Nanobody design against a Leviviricetes coat protein

The site on this Leviviricetes coat protein poses a problem of mixed chemistry. Its strands and adjoining loops present valines, prolines and other modest nonpolar side chains among polar and charged groups. A binder has to cover the greasy patches without burying polar atoms that lack partners.

Target sequence: MFTDPITLVGDSASTRGYALVSISDGNTVRANPLAPVNAPETMQVKHQLSSRGGVPLDRHLARLDLTKINSLSVPVVASVYLTLEVPRDAAITLAMIKDMRTQLMNFINTAGNIEKLLNNEP

Starting nanobody (VHH): EVQLVESGGGLVQPGGSLRLSCTTSTSIDSFFFTGWYRQAPGKQRELVASIILGVVKMYADSMKGRFTISRDNARNTVFLEMNNLTTEDTAVYYCNALEEDDEGNYRNYWGQGTQVTVSS

Predicted starting complex, target first:
Amino acid sequence: MFTDPITLVGDSASTRGYALVSISDGNTVRANPLAPVNAPETMQVKHQLSSRGGVPLDRHLARLDLTKINSLSVPVVASVYLTLEVPRDAAITLAMIKDMRTQLMNFINTAGNIEKLLNNEP
Amino acid sequence: EVQLVESGGGLVQPGGSLRLSCTTSTSIDSFFFTGWYRQAPGKQRELVASIILGVVKMYADSMKGRFTISRDNARNTVFLEMNNLTTEDTAVYYCNALEEDDEGNYRNYWGQGTQVTVSS
């Protein structure tokens, strides 16, 4: 089980504690208790067994959501997440998953690449 | 198809209280948001309060401290307790549920609305 709270550090060097608020069927919801009630900050960890082409597939989600109420009094949500889809097959190893995670995070963390994604660059 | 049914609206004097109910045809835990919007005549529909992921409560600034959102998950019901009502709270109140599918697409479901009228 991940810790309570999960403490994350962002680009502003400030920490955010995501305190556990729900556990159901191995899935968790965490929230920042210091966030304003009109701007909740939530974290989900979810696990799901699925299938693709007859092969059992484990799906794992780690997700952050920021909700704001806009000037039109309507909620808007920004979400950033990672989904792992791991076949239950010996051909796919933990080392391979870790390497893919590292490659993708290095790409995302390269200066300018988030801005390119947000500008719809292929 | 998800269905939402509101009840509990009516006429109340300033300073009074009402409790609105919304029953959903599916579990509250299946929605990203479940909650309440309102629309006064001539105004845009606005968020009042919502439950995020079945557990985290969100309130618009103008409603905090006066309104309380809650749920009864066994009955698929979300409640809005409204206290210290003023004439500015007169509106049609709509239940809303926001469903997110496995691909991240959102679908909104709306109830028919229940009228709340605050007048002396």

Residues are numbered sequentially along each chain, not by an antibody scheme. All structures and changes in binding described here come from computation, not experiment. Each mutant is built on, and compared with, the best design so far, called the reference. Edits always refer to binder residues.

1. Tyr59Leu, in CDR2, is expected to be a much weaker binder. Tyr59 makes a backbone-to-backbone hydrogen bond with target Val37, whereas leucine only grazes that residue, and a new contact between binder Asn96 and target Pro75 does not compensate. Since leucine has the same backbone atoms, the tyrosine side chain may help position this stretch.

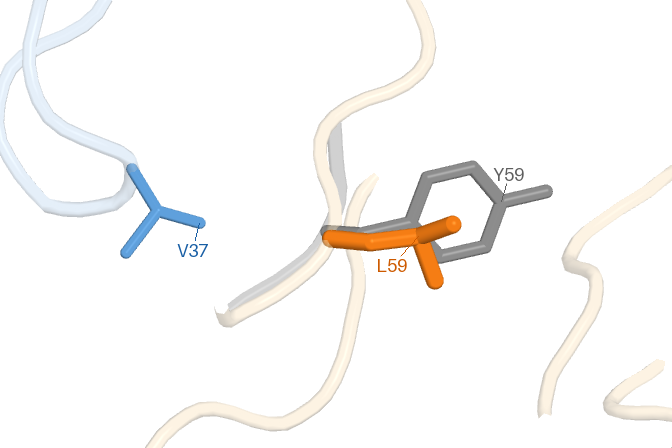
Tyr59Leu near target Val37, with the old binder laid onto the new pose; in close-ups the old side chain is gray, the new one orange and the target blue. Dashes in these pictures mark polar contacts in a single prediction; the description keeps to bonds found in a majority of the models.

2. With Phe32Tyr in CDR1 and Met58Lys in CDR2, predicted binding is far weaker. In the reference, Phe32 rests on target Asp65 and Val77, and Met58 on target Pro40 and Thr67. Both edits add polarity, but the mutant has no reliable pose, and neither can be blamed individually.

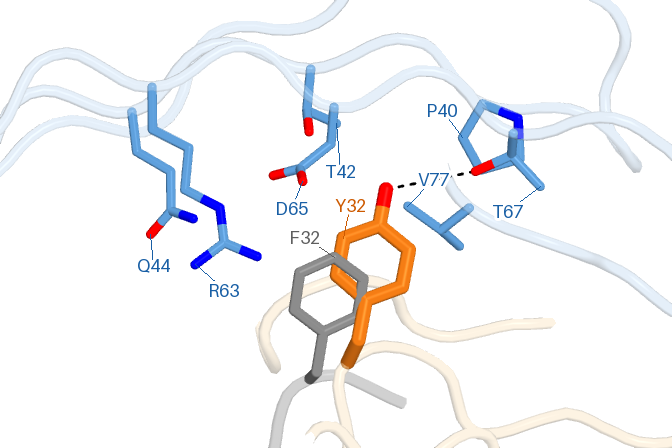
Phe32Tyr amid target Pro40, Arg63, Asp65, Thr67 and Val77.

3. Val56Pro, in CDR2, ranks much lower. Valine lies against target Ala31 and Thr42, and the mutant cannot be placed with confidence. Proline removes a backbone NH and restricts the chain, which may distort the loop.

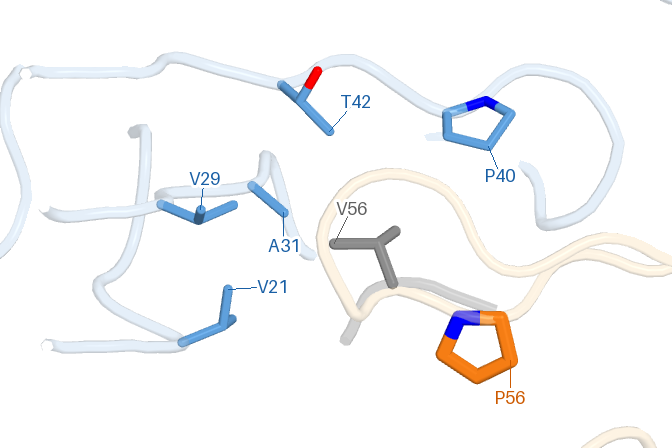
Val56Pro laid onto the earlier pose, near target Val21, Ala31 and Thr42.

4. Phe33Glu, in CDR1, is a far poorer predicted binder. The phenyl ring covers target Thr67, Pro75 and Val77, and no dependable pose remains without it. A carboxylate probably pays heavily to shed its water on this uncharged patch.

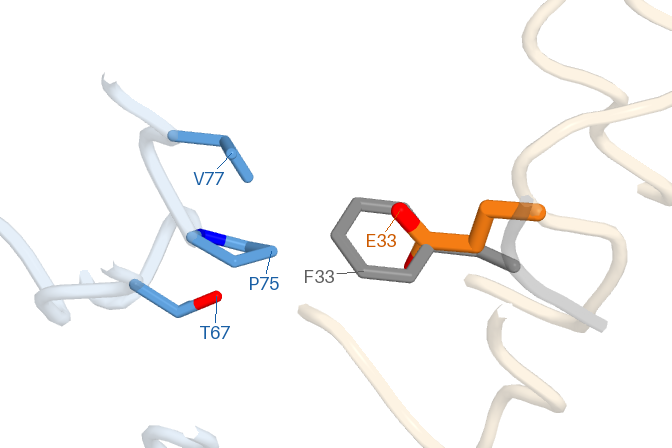
Phe33Glu beside target Thr67, Pro75 and Val77.

5. Phe32Trp with Glu100His, in CDR3, is greatly inferior by the score. The edits enlarge the ring over target Asp65 and Val77 and remove the acid that forms a salt bridge with target Arg63. Crowding or the lost charge could be responsible, but the pose is too uncertain to say.

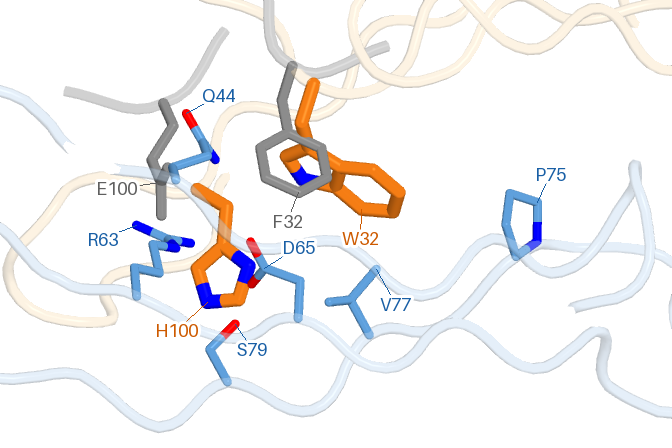
Phe32Trp and Glu100His with target Arg63, Asp65 and Val77.

6. Leu53Val and Met58Ile, both in CDR2, together rank far lower. Leu53 reaches target Val29 and Gln44, while Met58 reaches target Pro40 and Thr67. The replacements are shorter and branch next to the backbone, so they may fit poorly, though no trustworthy pose is available to show it.

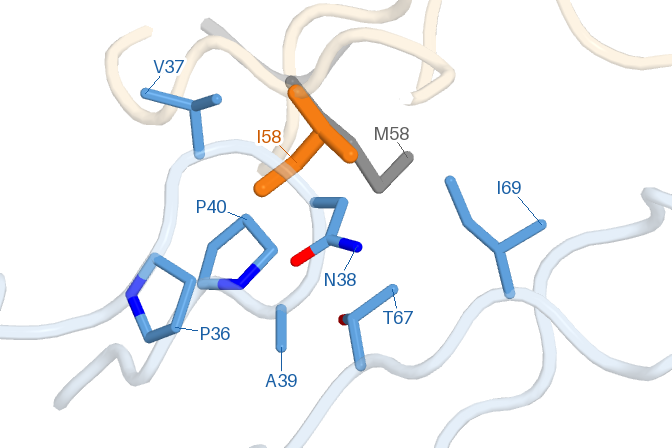
Met58Ile laid onto the earlier pose, near target Val37, Pro40 and Thr67.

7. Phe33Trp with Met58Leu is expected to be a stronger binder. Trp33 keeps the contacts with target Thr67 and Pro75 and exchanges Val77 for Ile69, while Leu58 keeps target Pro40 and gives up Thr67. The broader indole plausibly suits this largely nonpolar patch, although the credit belongs to the pair. Both edits are carried into the new reference.

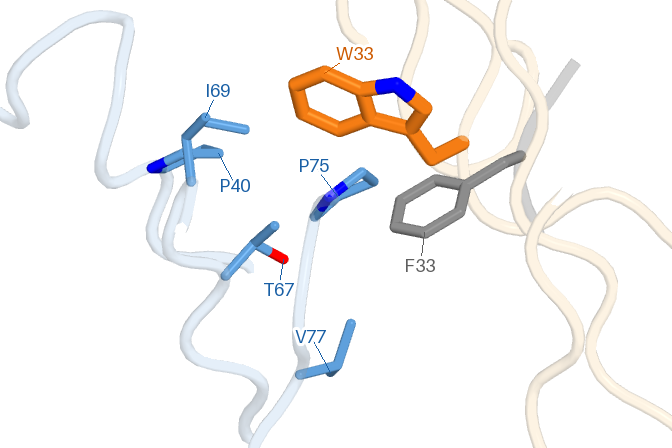
Phe33Trp with target Pro40, Thr67, Ile69, Pro75 and Val77.

8. Phe32Tyr, now alone, leaves predicted binding about the same. Tyrosine retains the packing on target Asp65 and Val77 and adds a hydrogen bond to Asp65. That bond may only repay the cost of taking the two groups out of water. The reference keeps Phe32.

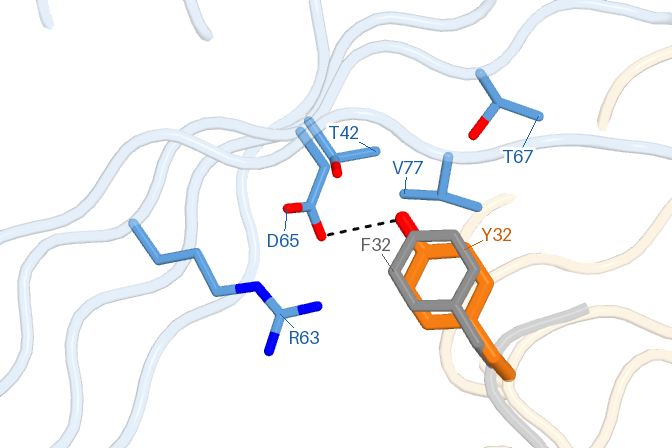
Phe32Tyr beside target Arg63, Asp65 and Val77.

9. Leu58Trp makes a much poorer predicted binder. The side chain leaves target Pro40 to lie on target Val37 and hydrogen-bond to its backbone, while binder Trp110, in the framework, loses target Ser73. The bulky, rigid ring may gain its local contacts at the expense of the wider fit.

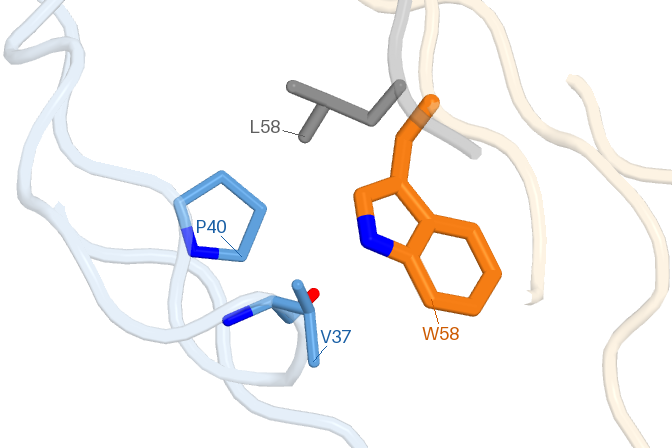
Leu58Trp with target Val37 and Pro40.

10. Predicted binding is much weaker for Phe32Arg with Asn108Ser, in CDR3. Arg32 forms a salt bridge with target Asp65 but comes close to the like charge of target Arg63, and Ser108 does not sustain the contact Asn108 has with target Val74. The pose shifts: despite some gains elsewhere, Trp33 loses target Thr67 and Ile69, and binder Tyr37 loses its hydrogen bond to the backbone of target Ser73. Repulsion and lost packing may both contribute.

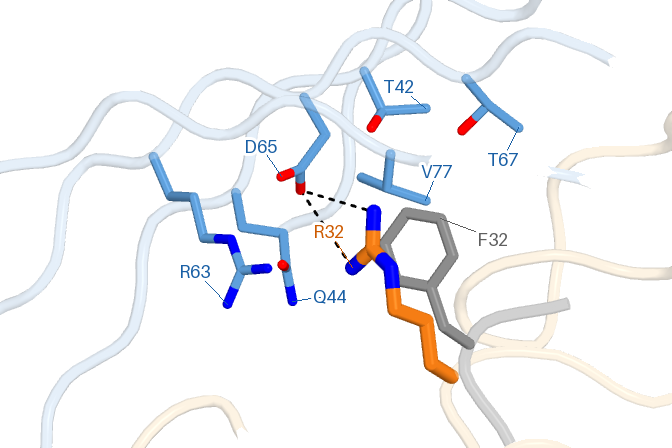
Phe32Arg among target Arg63, Asp65 and Val77.

11. Phe32Met with Trp33Tyr is far inferior by the score. Met32 holds target Val77 but not Asp65, and Tyr33 holds target Pro75 but not Thr67 or Ile69. The binder shifts, gaining contacts through Leu47 and Val56 while losing those with target Val21 and the Tyr37 hydrogen bond. Reduced coverage by CDR1 is a likely cause, but the two edits cannot be separated.

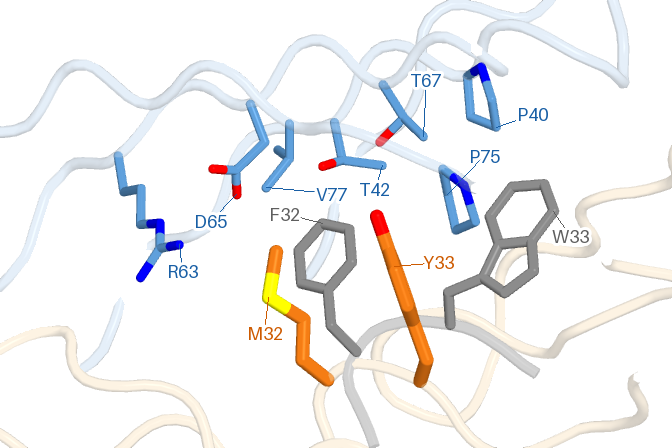
Trp33Tyr and Phe32Met with target Asp65, Thr67, Pro75 and Val77.

12. Trp33Val ranks far below the reference. Valine only brushes target Thr67 and Pro75 and misses Ile69. Binder Tyr37, Leu98 and Asn108 also lose their contacts along target Ser73 to Pro75, though binder Arg45 gains a backbone hydrogen bond to Ser73. Being nonpolar is apparently not enough here without the breadth of a ring.

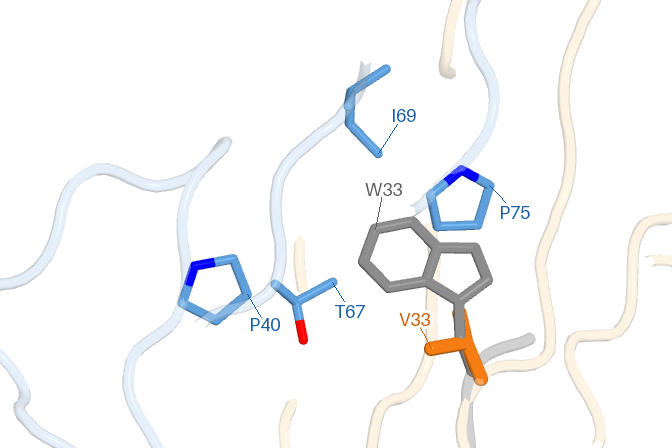
Trp33Val near target Thr67, Ile69 and Pro75.

13. Glu100Asp with Asn108Ile is expected to be a far weaker binder. Asp100 keeps the salt bridge to target Arg63 and adds a backbone hydrogen bond to it, and binder Asp102 gains polar links to target Arg59 and Tyr81. However, Ile108 hardly reaches target Val74, Val56 loses target Val21 and Ala31, and Leu98 loses target Pro75. The extra polar contacts seem not to make up for the lost packing.

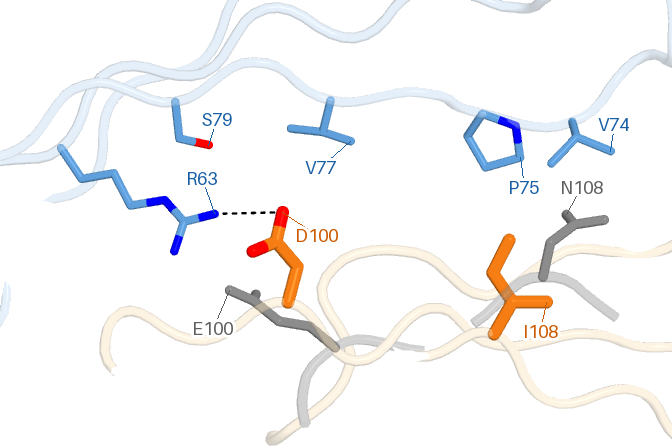
Glu100Asp and Asn108Ile with target Arg63, Val74 and Pro75.

14. Tyr106Asn, in CDR3, is a much poorer predicted binder. Tyrosine both hydrogen-bonds to target Arg63 and packs on target Val77. Asparagine is probably too short to do both, and the mutant has no convincing pose.

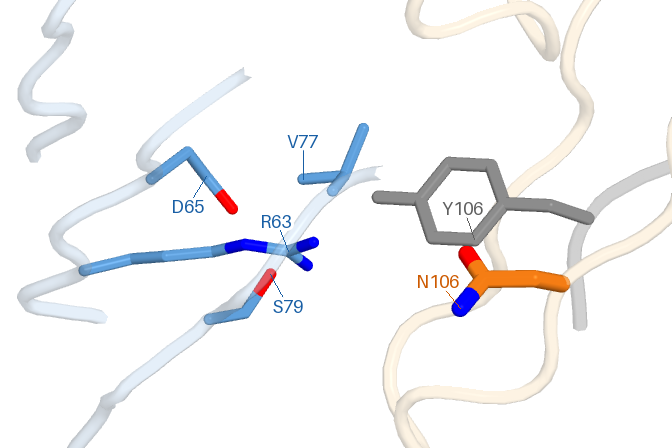
Tyr106Asn near target Arg63, Asp65 and Val77.

15. For Leu53Pro, predicted binding is far weaker. Leucine lies on target Val29 and Gln44, and the proline mutant cannot be positioned reliably. Shorter reach and a constrained backbone are both plausible causes.

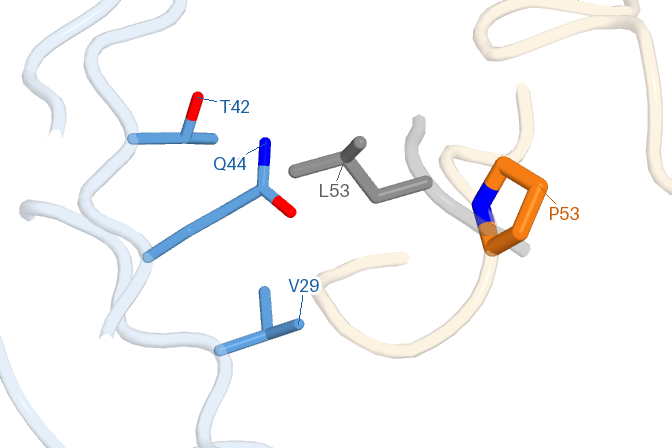
Leu53Pro laid onto the earlier pose, beside target Val29, Thr42 and Gln44.

16. Leu53Gly with Val55Ile ranks much lower. Glycine removes the side chain that meets target Val29 and Gln44, while isoleucine adds bulk where Val55 meets target Val21, Ser22 and Val29. The pose is uncertain and the edits are confounded, but the result fits the other mutants that shorten Leu53.

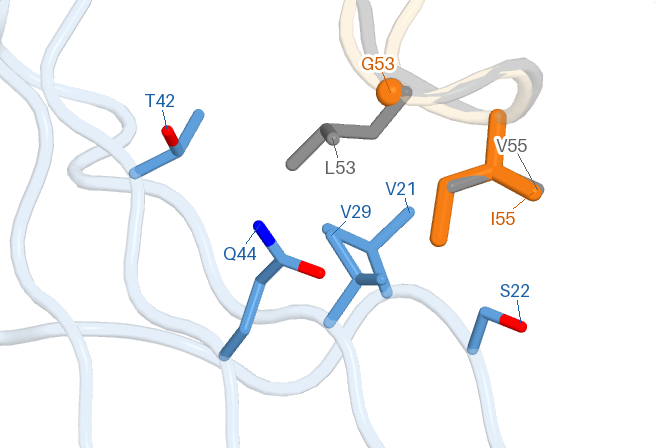
Val55Ile and Leu53Gly laid onto the earlier pose, near target Val21, Ser22, Val29 and Gln44.

17. Leu58Lys is superior by the score and becomes the reference. Lysine gives up target Pro40, lies along target Val37 and hydrogen-bonds to the backbone of target Asn32 and Ala35. Its slender, flexible chain probably delivers an amine to these carbonyls without the bulk of tryptophan. Lys58 also appears in the far poorer mutant 2, with Tyr32 and Phe33, so its benefit seems to depend on its neighbors, in a way the contacts do not explain.

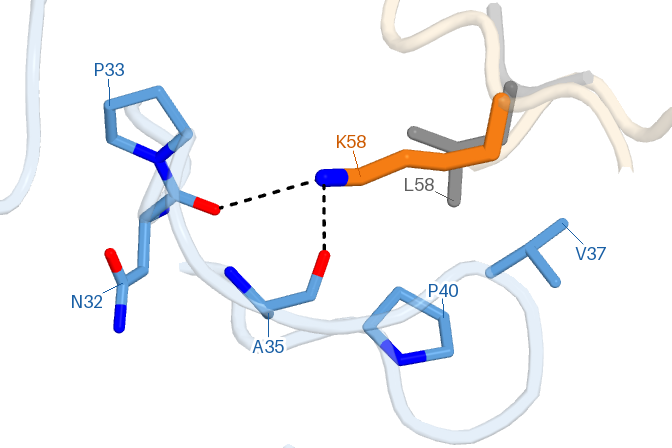
Leu58Lys with target Asn32, Pro33, Ala35, Val37 and Pro40.

The best design overall is mutant 17, which differs from the start by Phe33Trp and Met58Lys. It is a better predicted binder than the start, and its interface is modelled with confidence.

Final sequence: EVQLVESGGGLVQPGGSLRLSCTTSTSIDSFFWTGWYRQAPGKQRELVASIILGVVKKYADSMKGRFTISRDNARNTVFLEMNNLTTEDTAVYYCNALEEDDEGNYRNYWGQGTQVTVSS

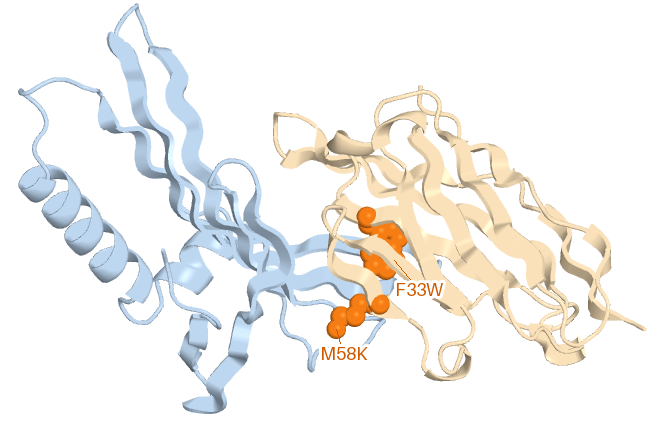
The final complex, with the target pale blue, the binder pale orange and the side chains that differ from the start as orange spheres.

The predictions favor broad packing on this target, supported by a few well-placed polar groups. Binder position 33 wants a large aromatic, with tryptophan covering target Pro40, Thr67, Ile69 and Pro75 in the final model. Position 32 accepts phenylalanine or, alongside Trp33, tyrosine over target Asp65 and Val77. In CDR2, the favored arrangement keeps Leu53, Val55 and Val56 against the patch around target Val21, Val29 and Ala31, retains Tyr59, and uses Lys58, in the presence of Trp33, to reach the target's loop backbone. In CDR3, Glu100 and Tyr106 engage target Arg63, while Leu98 and Asn108 join framework Tyr37 and Trp110 along target Ser73 to Pro75.

The predictions disfavor a small or acidic residue at 33, proline at 53 or 56, tryptophan at 58 and asparagine at 106. Shortening Leu53 and placing a positive charge near target Arg63 are also suspect. An added hydrogen bond or salt bridge is not expected to help if it costs packing elsewhere.